A site where oily and polar groups lie side by side poses a chemical problem: a binder must cover the hydrocarbon without stranding hydrogen-bonding groups that water would otherwise satisfy. The target here, a thioredoxin from Actinomycetaceae, offers such a site across two helices and the nearby loops and strands, and the binder is a nanobody. All structures and outcomes below are model predictions, so experiments might show something different.

Target sequence: MATLEITTENLQDTIEKNDIVFLDFWADWCPPCRAFGPVFEAASREHPEMVFGKVDTESQPALAAAFKITSIPTLVAFRGGKQVFAQPGALNAQGLGRVIAEVAQ

Starting nanobody: EVQLVESGGGLVQPGGSLRLSCTASGMISLILDMGWYRQAPGNQRELAATIDFKGIIKYADSVKGRFTISRDKNTVYLQMNSLKPEDTAVYYCHLDVILSSGSPPDYWGQGTQVTVSS

Modelled complex:
Amino acid sequence: MATLEITTENLQDTIEKNDIVFLDFWADWCPPCRAFGPVFEAASREHPEMVFGKVDTESQPALAAAFKITSIPTLVAFRGGKQVFAQPGALNAQGLGRVIAEVAQ
Amino acid sequence: EVQLVESGGGLVQPGGSLRLSCTASGMISLILDMGWYRQAPGNQRELAATIDFKGIIKYADSVKGRFTISRDKNTVYLQMNSLKPEDTAVYYCHLDVILSSGSPPDYWGQGTQVTVSS
């Protein structure tokens, strides 16, 4: 499944109705975010059973504040409606693959 | 407009159990934090238990192991076991939200009396 845009209107439903959800906090002006975006999208197609959501921190400042995002990109993961992972910094495909495997086990 | 509906209080003997509930309704985009604060006569209102949208739970030390907070969508529940006279208080539902308008206000319920007495 392709990535999903996450807003204050759909975050709660997304994390409640899906077993595993990853969130990529990003902004268009952020070069490491633009480098991470394709890695994140590729993972979304490899794992159609999981949700890969993108949170645009420019249009969703309330979500960035609620998650206490201080740098971008930041990857957050939810399992069973509960946050289980948060890490700032862009990951390459191998790094993201390891995080996905860890969240899924 | 946001509304809170509280229920579940009452009189119980020491060692007994009660279950509180609080349901939020209205034009809410995201519930950031929900839970219960309590106030005994002559005391300040203090945290009992909260759960946030990330699933992080906080308990007052005095209730840890005896109270369990849980949430289902817009309803929060507080299961209170092994109740002690010291738990006698008015329990206030507290809600921290982002509204559909984008404002991030907080709300308090009217309070539910819990009395633990022989």

Residues are numbered sequentially along each chain, without an antibody numbering scheme. Edits are always to the binder, and each design is built on and compared with the current lead, initially the starting nanobody.

How does F53L rate as a change to predicted binding? Very harmful, most likely. The binder's Phe53, in CDR2, rests against the target's Leu11, Ala66 and Phe67, bridging two helices. With leucine there, the complex has no dependable pose, so new contacts cannot be assigned. Leucine is also hydrophobic, which suggests that this patch needs the size or flat shape of the ring as well.

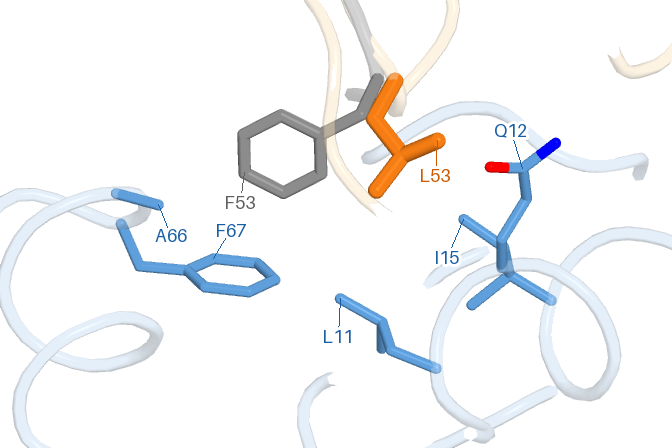
F53L laid onto the earlier pose near target Leu11, Ala66 and Phe67, with the old side chain gray, the new one orange and target residues blue. Here and below, any dashes link polar atoms that lie close in one sampled model; only those that persist from model to model count as bonds in the text.

Does predicted binding rise after L30R? No, it falls sharply. The binder's Leu30, in CDR1, makes a hydrophobic contact with the target's Leu11, whereas the arginine variant cannot be placed reliably. A long, charged side chain is probably costly to bury against hydrocarbon.

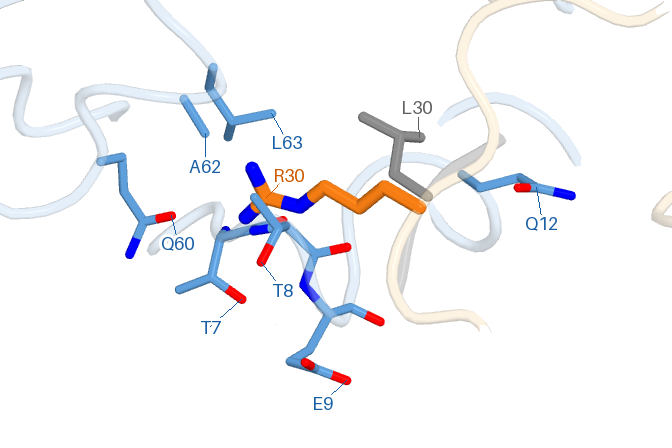
L30R superimposed on the earlier pose, near target Thr8, Gln12 and Leu63.

Is the variant with K54Q and G102D a weaker or stronger predicted partner? Weaker, it appears. In CDR2, the binder's Lys54 lies against the target's Gln83, and their backbones share a hydrogen bond. The binder's Gly102, in CDR3, has no consistent contact. The variant's placement is uncertain, and although both edits make the binder more negative, neither can be blamed separately.

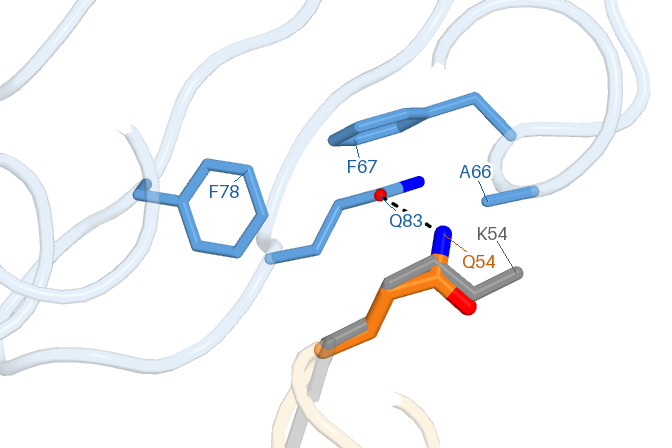
K54Q with target Phe67, Phe78 and Gln83.

What does K54W alone do to modelled binding? It most likely does great harm. Tryptophan could in principle keep the backbone bond to the target's Gln83, yet no trustworthy pose emerges. The side chain therefore seems to matter too, and a rigid double ring may fit poorly where slender, flexible lysine lies.

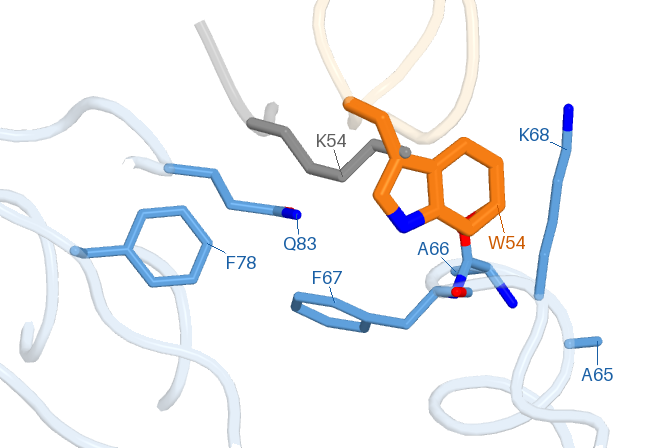
K54W with target Ala66, Phe67, Phe78 and Gln83.

Do S29K and K54H together raise predicted binding? No, it drops steeply. The binder's Ser29, in CDR1, sits against the target's Thr8 and hydrogen-bonds to Glu9. A lysine might be expected to pair with that glutamate, but the pose is too doubtful to show it. Histidine also replaces the lysine beside the target's Gln83, so either edit could be responsible.

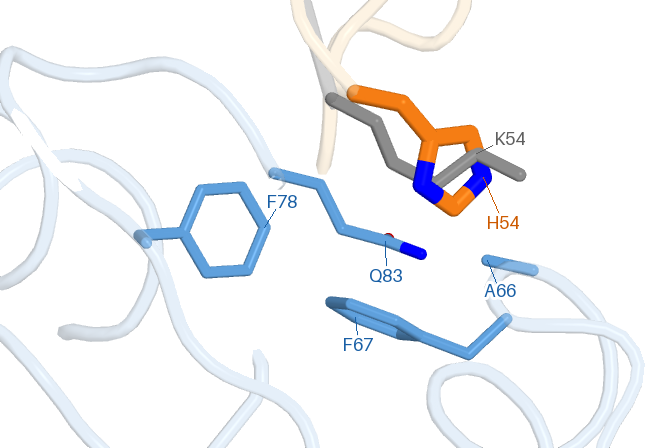
K54H with target Phe67, Phe78 and Gln83.

Does the design carrying L30T and I31A make a weaker or stronger partner in the model? Much weaker, it appears, with no settled pose. Both CDR1 side chains shrink: Leu30, which contacts the target's Leu11, and Ile31, which only grazes the target's Gln12. Losing hydrophobic bulk at position 30 would fit the L30R result, though the alanine may contribute.

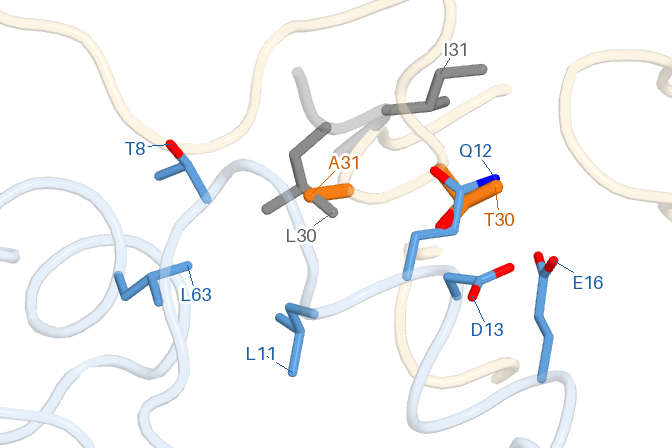
L30T and I31A laid onto the earlier pose, near target Leu11, Gln12 and Leu63.

How should F53R with G55S be rated for predicted binding? Very damaging, most likely. Arginine brings a charge to the position facing the target's Leu11, Ala66 and Phe67, while serine replaces a CDR2 glycine that brushes the target's Lys82. The variant has no clear placement. Given F53L, loss of the ring is a plausible cause, but this pair does not isolate it.

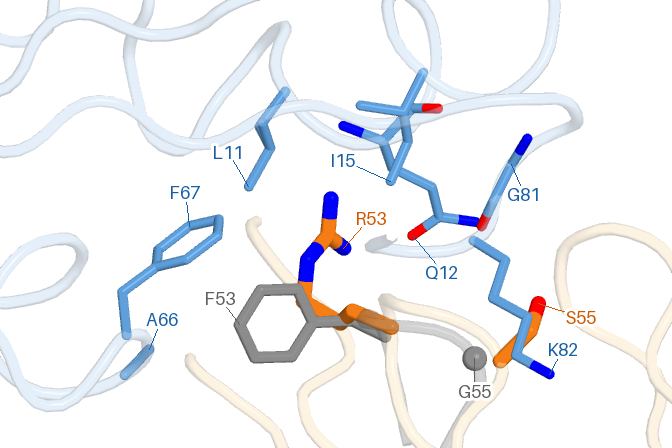
F53R and G55S overlaid on the earlier pose, with target Leu11, Ala66, Phe67 and Lys82.

Does computed binding go up after I98S? No, it goes far down. The binder's Ile98, in CDR3, nestles against the target's Thr8 and Ala62, both of which offer methyl groups. The serine variant yields no reliable pose, probably because a short, polar side chain cannot cover that surface as branched isoleucine does.

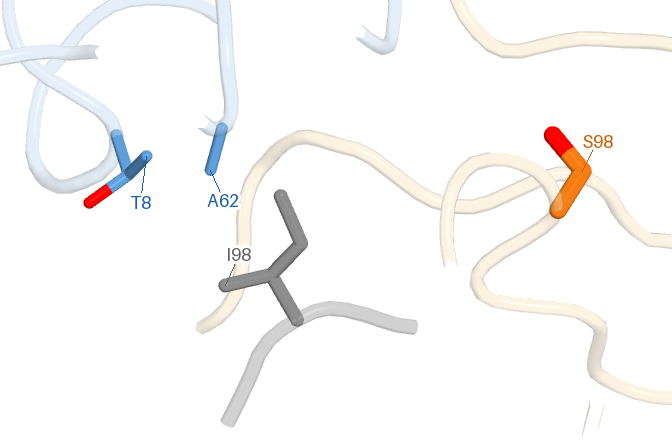
I98S laid onto the earlier pose beside target Thr8 and Ala62.

Is the S29L variant expected to be a weaker or stronger partner? Far weaker, it seems, and its position on the target is unresolved. Leucine adds bulk beside the target's Thr8 and has no hydroxyl to give Glu9 the hydrogen bond that serine supplies. This loop apparently prefers a polar neighbor.

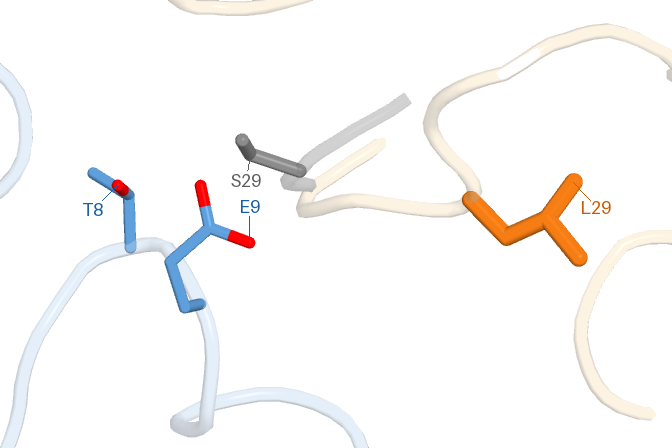
S29L superimposed on the earlier pose beside target Thr8 and Glu9.

How do K54A and S100G rate as changes to modelled binding? Very harmful, most likely. Alanine removes most of the side chain lying along the target's Gln83, and glycine replaces a CDR3 serine that only skims the target's Glu9. No firm pose results. Lost packing and a floppier loop are both possible causes, although every design replacing Lys54 has now fared worse.

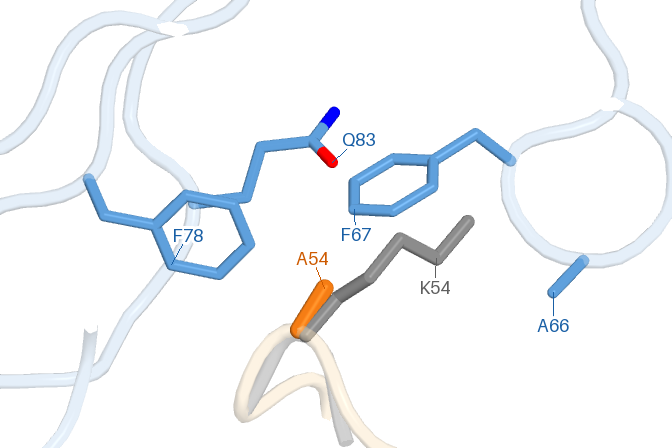
K54A laid onto the earlier pose, with target Phe67, Phe78 and Gln83.

Does predicted binding increase with L32M and G55D? No, it decreases greatly. The binder's Leu32, in CDR1, has only a glancing contact with the target's Ala66, as Gly55 does with the target's Lys82. Aspartate might attract that lysine, but the variant cannot be positioned with any assurance. Such light contacts do not explain so large a loss.

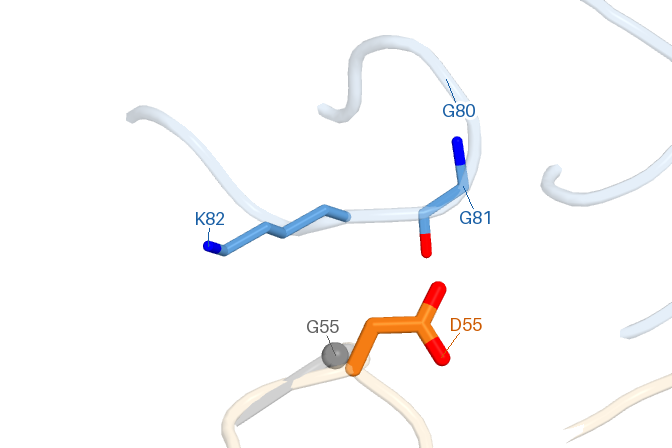
G55D overlaid on the earlier pose, near target Gly81 and Lys82.

Are S29R and G55Y predicted to give a weaker or stronger partner? Weaker, it appears. Two small residues become large ones, arginine at the position facing the target's Thr8 and Glu9 and tyrosine at the one facing its Lys82. Again the pose is uncertain. Crowding at either place is conceivable, and a positive charge near Glu9 is evidently not enough to rescue the pair.

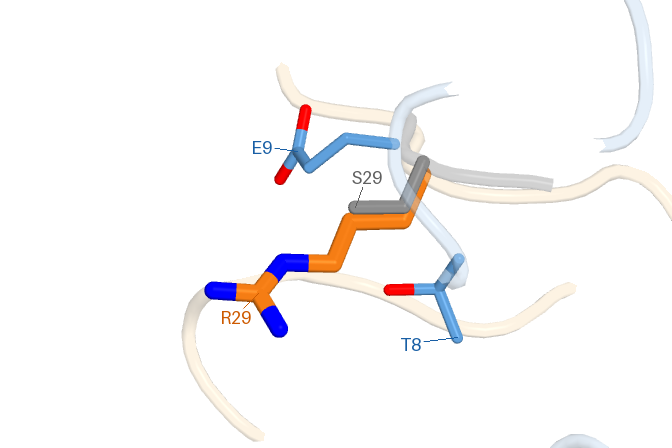
S29R with target Thr8 and Glu9.

What is the expected effect of F53H and G55I on binding? Severe harm, most likely. Histidine offers the target's Leu11, Ala66 and Phe67 a smaller, more polar ring, and isoleucine adds a branched side chain where glycine approaches the target's Lys82. No dependable pose is found. The result fits a need for phenylalanine, though isoleucine could share the blame.

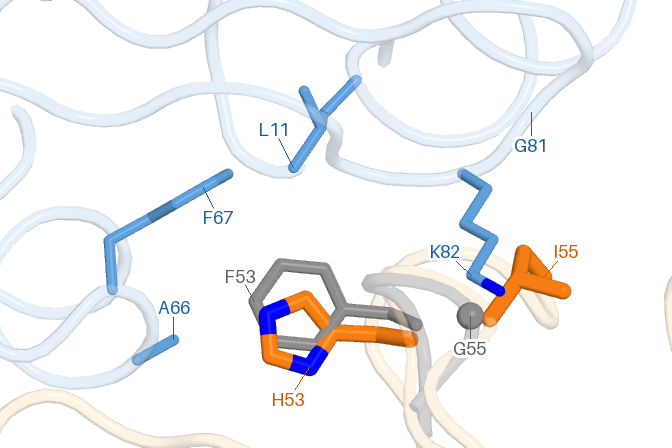
F53H and G55I laid onto the earlier pose, with target Leu11, Ala66, Phe67 and Lys82.

Does modelled binding rise after S29N and P105A? Yes, it rises greatly. Where serine hydrogen-bonded to the target's Glu9, the binder's Asn29 bonds to Thr8 and lies against both residues. The binder's Leu30 also gains contact with the target's Gln12. A compact amide may suit this loop better than the longer or oilier side chains tried here.

Position 105, in CDR3, has no lasting target contact as either proline or alanine. Removing a proline could still reshape the loop, so the gain belongs to the pair. Both edits are carried forward in what is now the current lead.

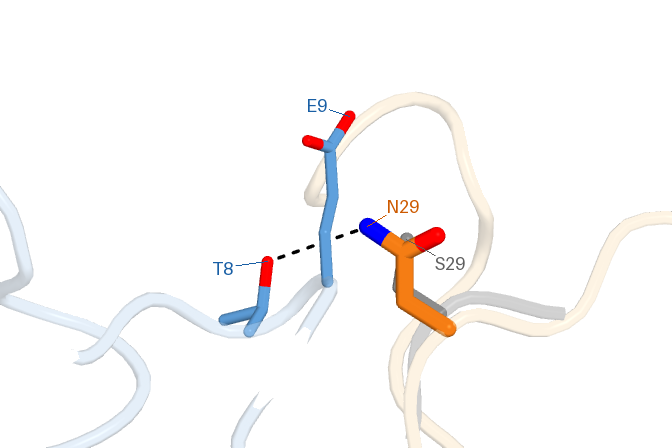
S29N with target Thr8 and Glu9.

Is the variant with G55A and G102P a weaker or stronger predicted partner? Apparently neither. The binder's Ala55 packs against the target's Lys82, which glycine only brushed. At binder position 102, a faint contact with the target's Ala62 gives way to an equally faint one with Thr8. The edits may each matter little or may cancel out, and neither is kept.

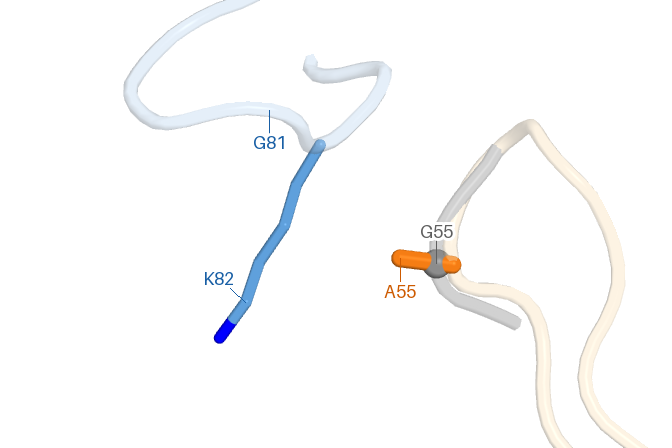
G55A with target Gly81 and Lys82.

How does G102N rate as a change to predicted binding? Beneficial, most likely. The binder's Gly102 hardly reaches the target's Ala62, whereas Asn102 forms a hydrogen bond to the target's Thr8. This edit stands alone, so it earns the credit, and the new bond is a reasonable explanation. Proline has no side-chain group for such a bond, and aspartate, tried only alongside K54Q, would bring a charge and cannot normally donate one. G102N joins the current lead.

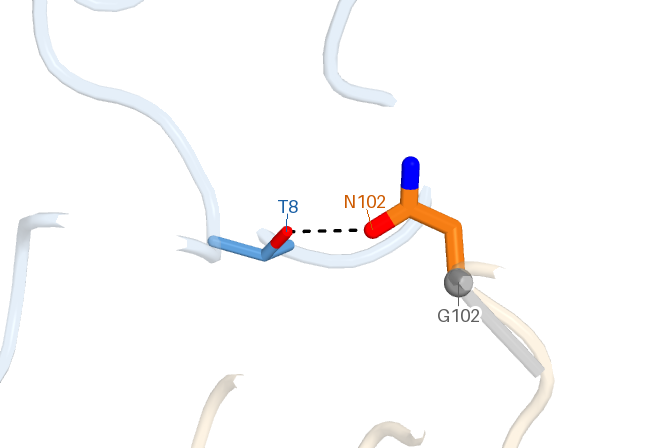
G102N with target Thr8.

That design, carrying S29N, G102N and P105A, is the best overall. It is predicted to bind far better than the starting nanobody, though its modelled interface is only moderately certain.

Final nanobody: EVQLVESGGGLVQPGGSLRLSCTASGMINLILDMGWYRQAPGNQRELAATIDFKGIIKYADSVKGRFTISRDKNTVYLQMNSLKPEDTAVYYCHLDVILSSNSPADYWGQGTQVTVSS

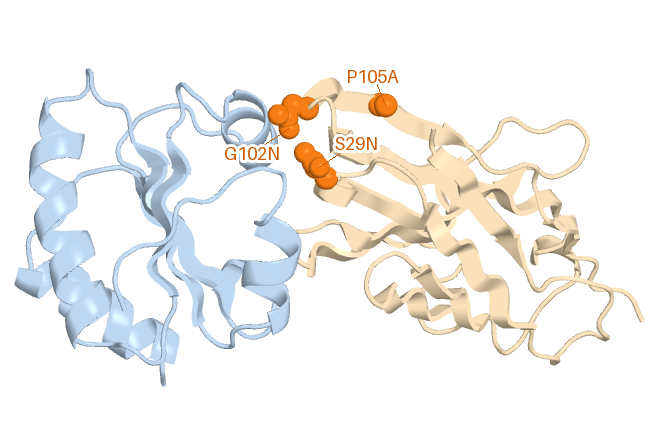
The whole final complex, with the target pale blue, the binder pale orange and side chains that differ from the start as orange spheres.

For this target, the predictions favor keeping a hydrophobic center intact. The binder's Phe53 covers the target's Leu11, Ala66 and Phe67, its Leu30 meets Leu11 and Gln12, and its Ile98 meets Thr8 and Ala62. These positions appear to need a full-sized aromatic ring, a leucine-like chain and a branched hydrocarbon, respectively. Lysine is favored at binder position 54, where it lies against the target's Phe67 and Gln83 and pairs with the Gln83 backbone.

Around that center, the predictions favor compact, neutral hydrogen-bonding groups, with asparagines at binder positions 29 and 102 both engaging the target's Thr8. The target's Gln12 is held by hydrogen bonds from the binder's Ile31 backbone and framework Arg71, although Arg71 is never varied. The changes to avoid are shrinking or charging the hydrophobic residues, replacing Lys54, and putting long or oily side chains at position 29. Glycine or alanine looks safest at position 55, with the caution that larger residues appear there only alongside other edits.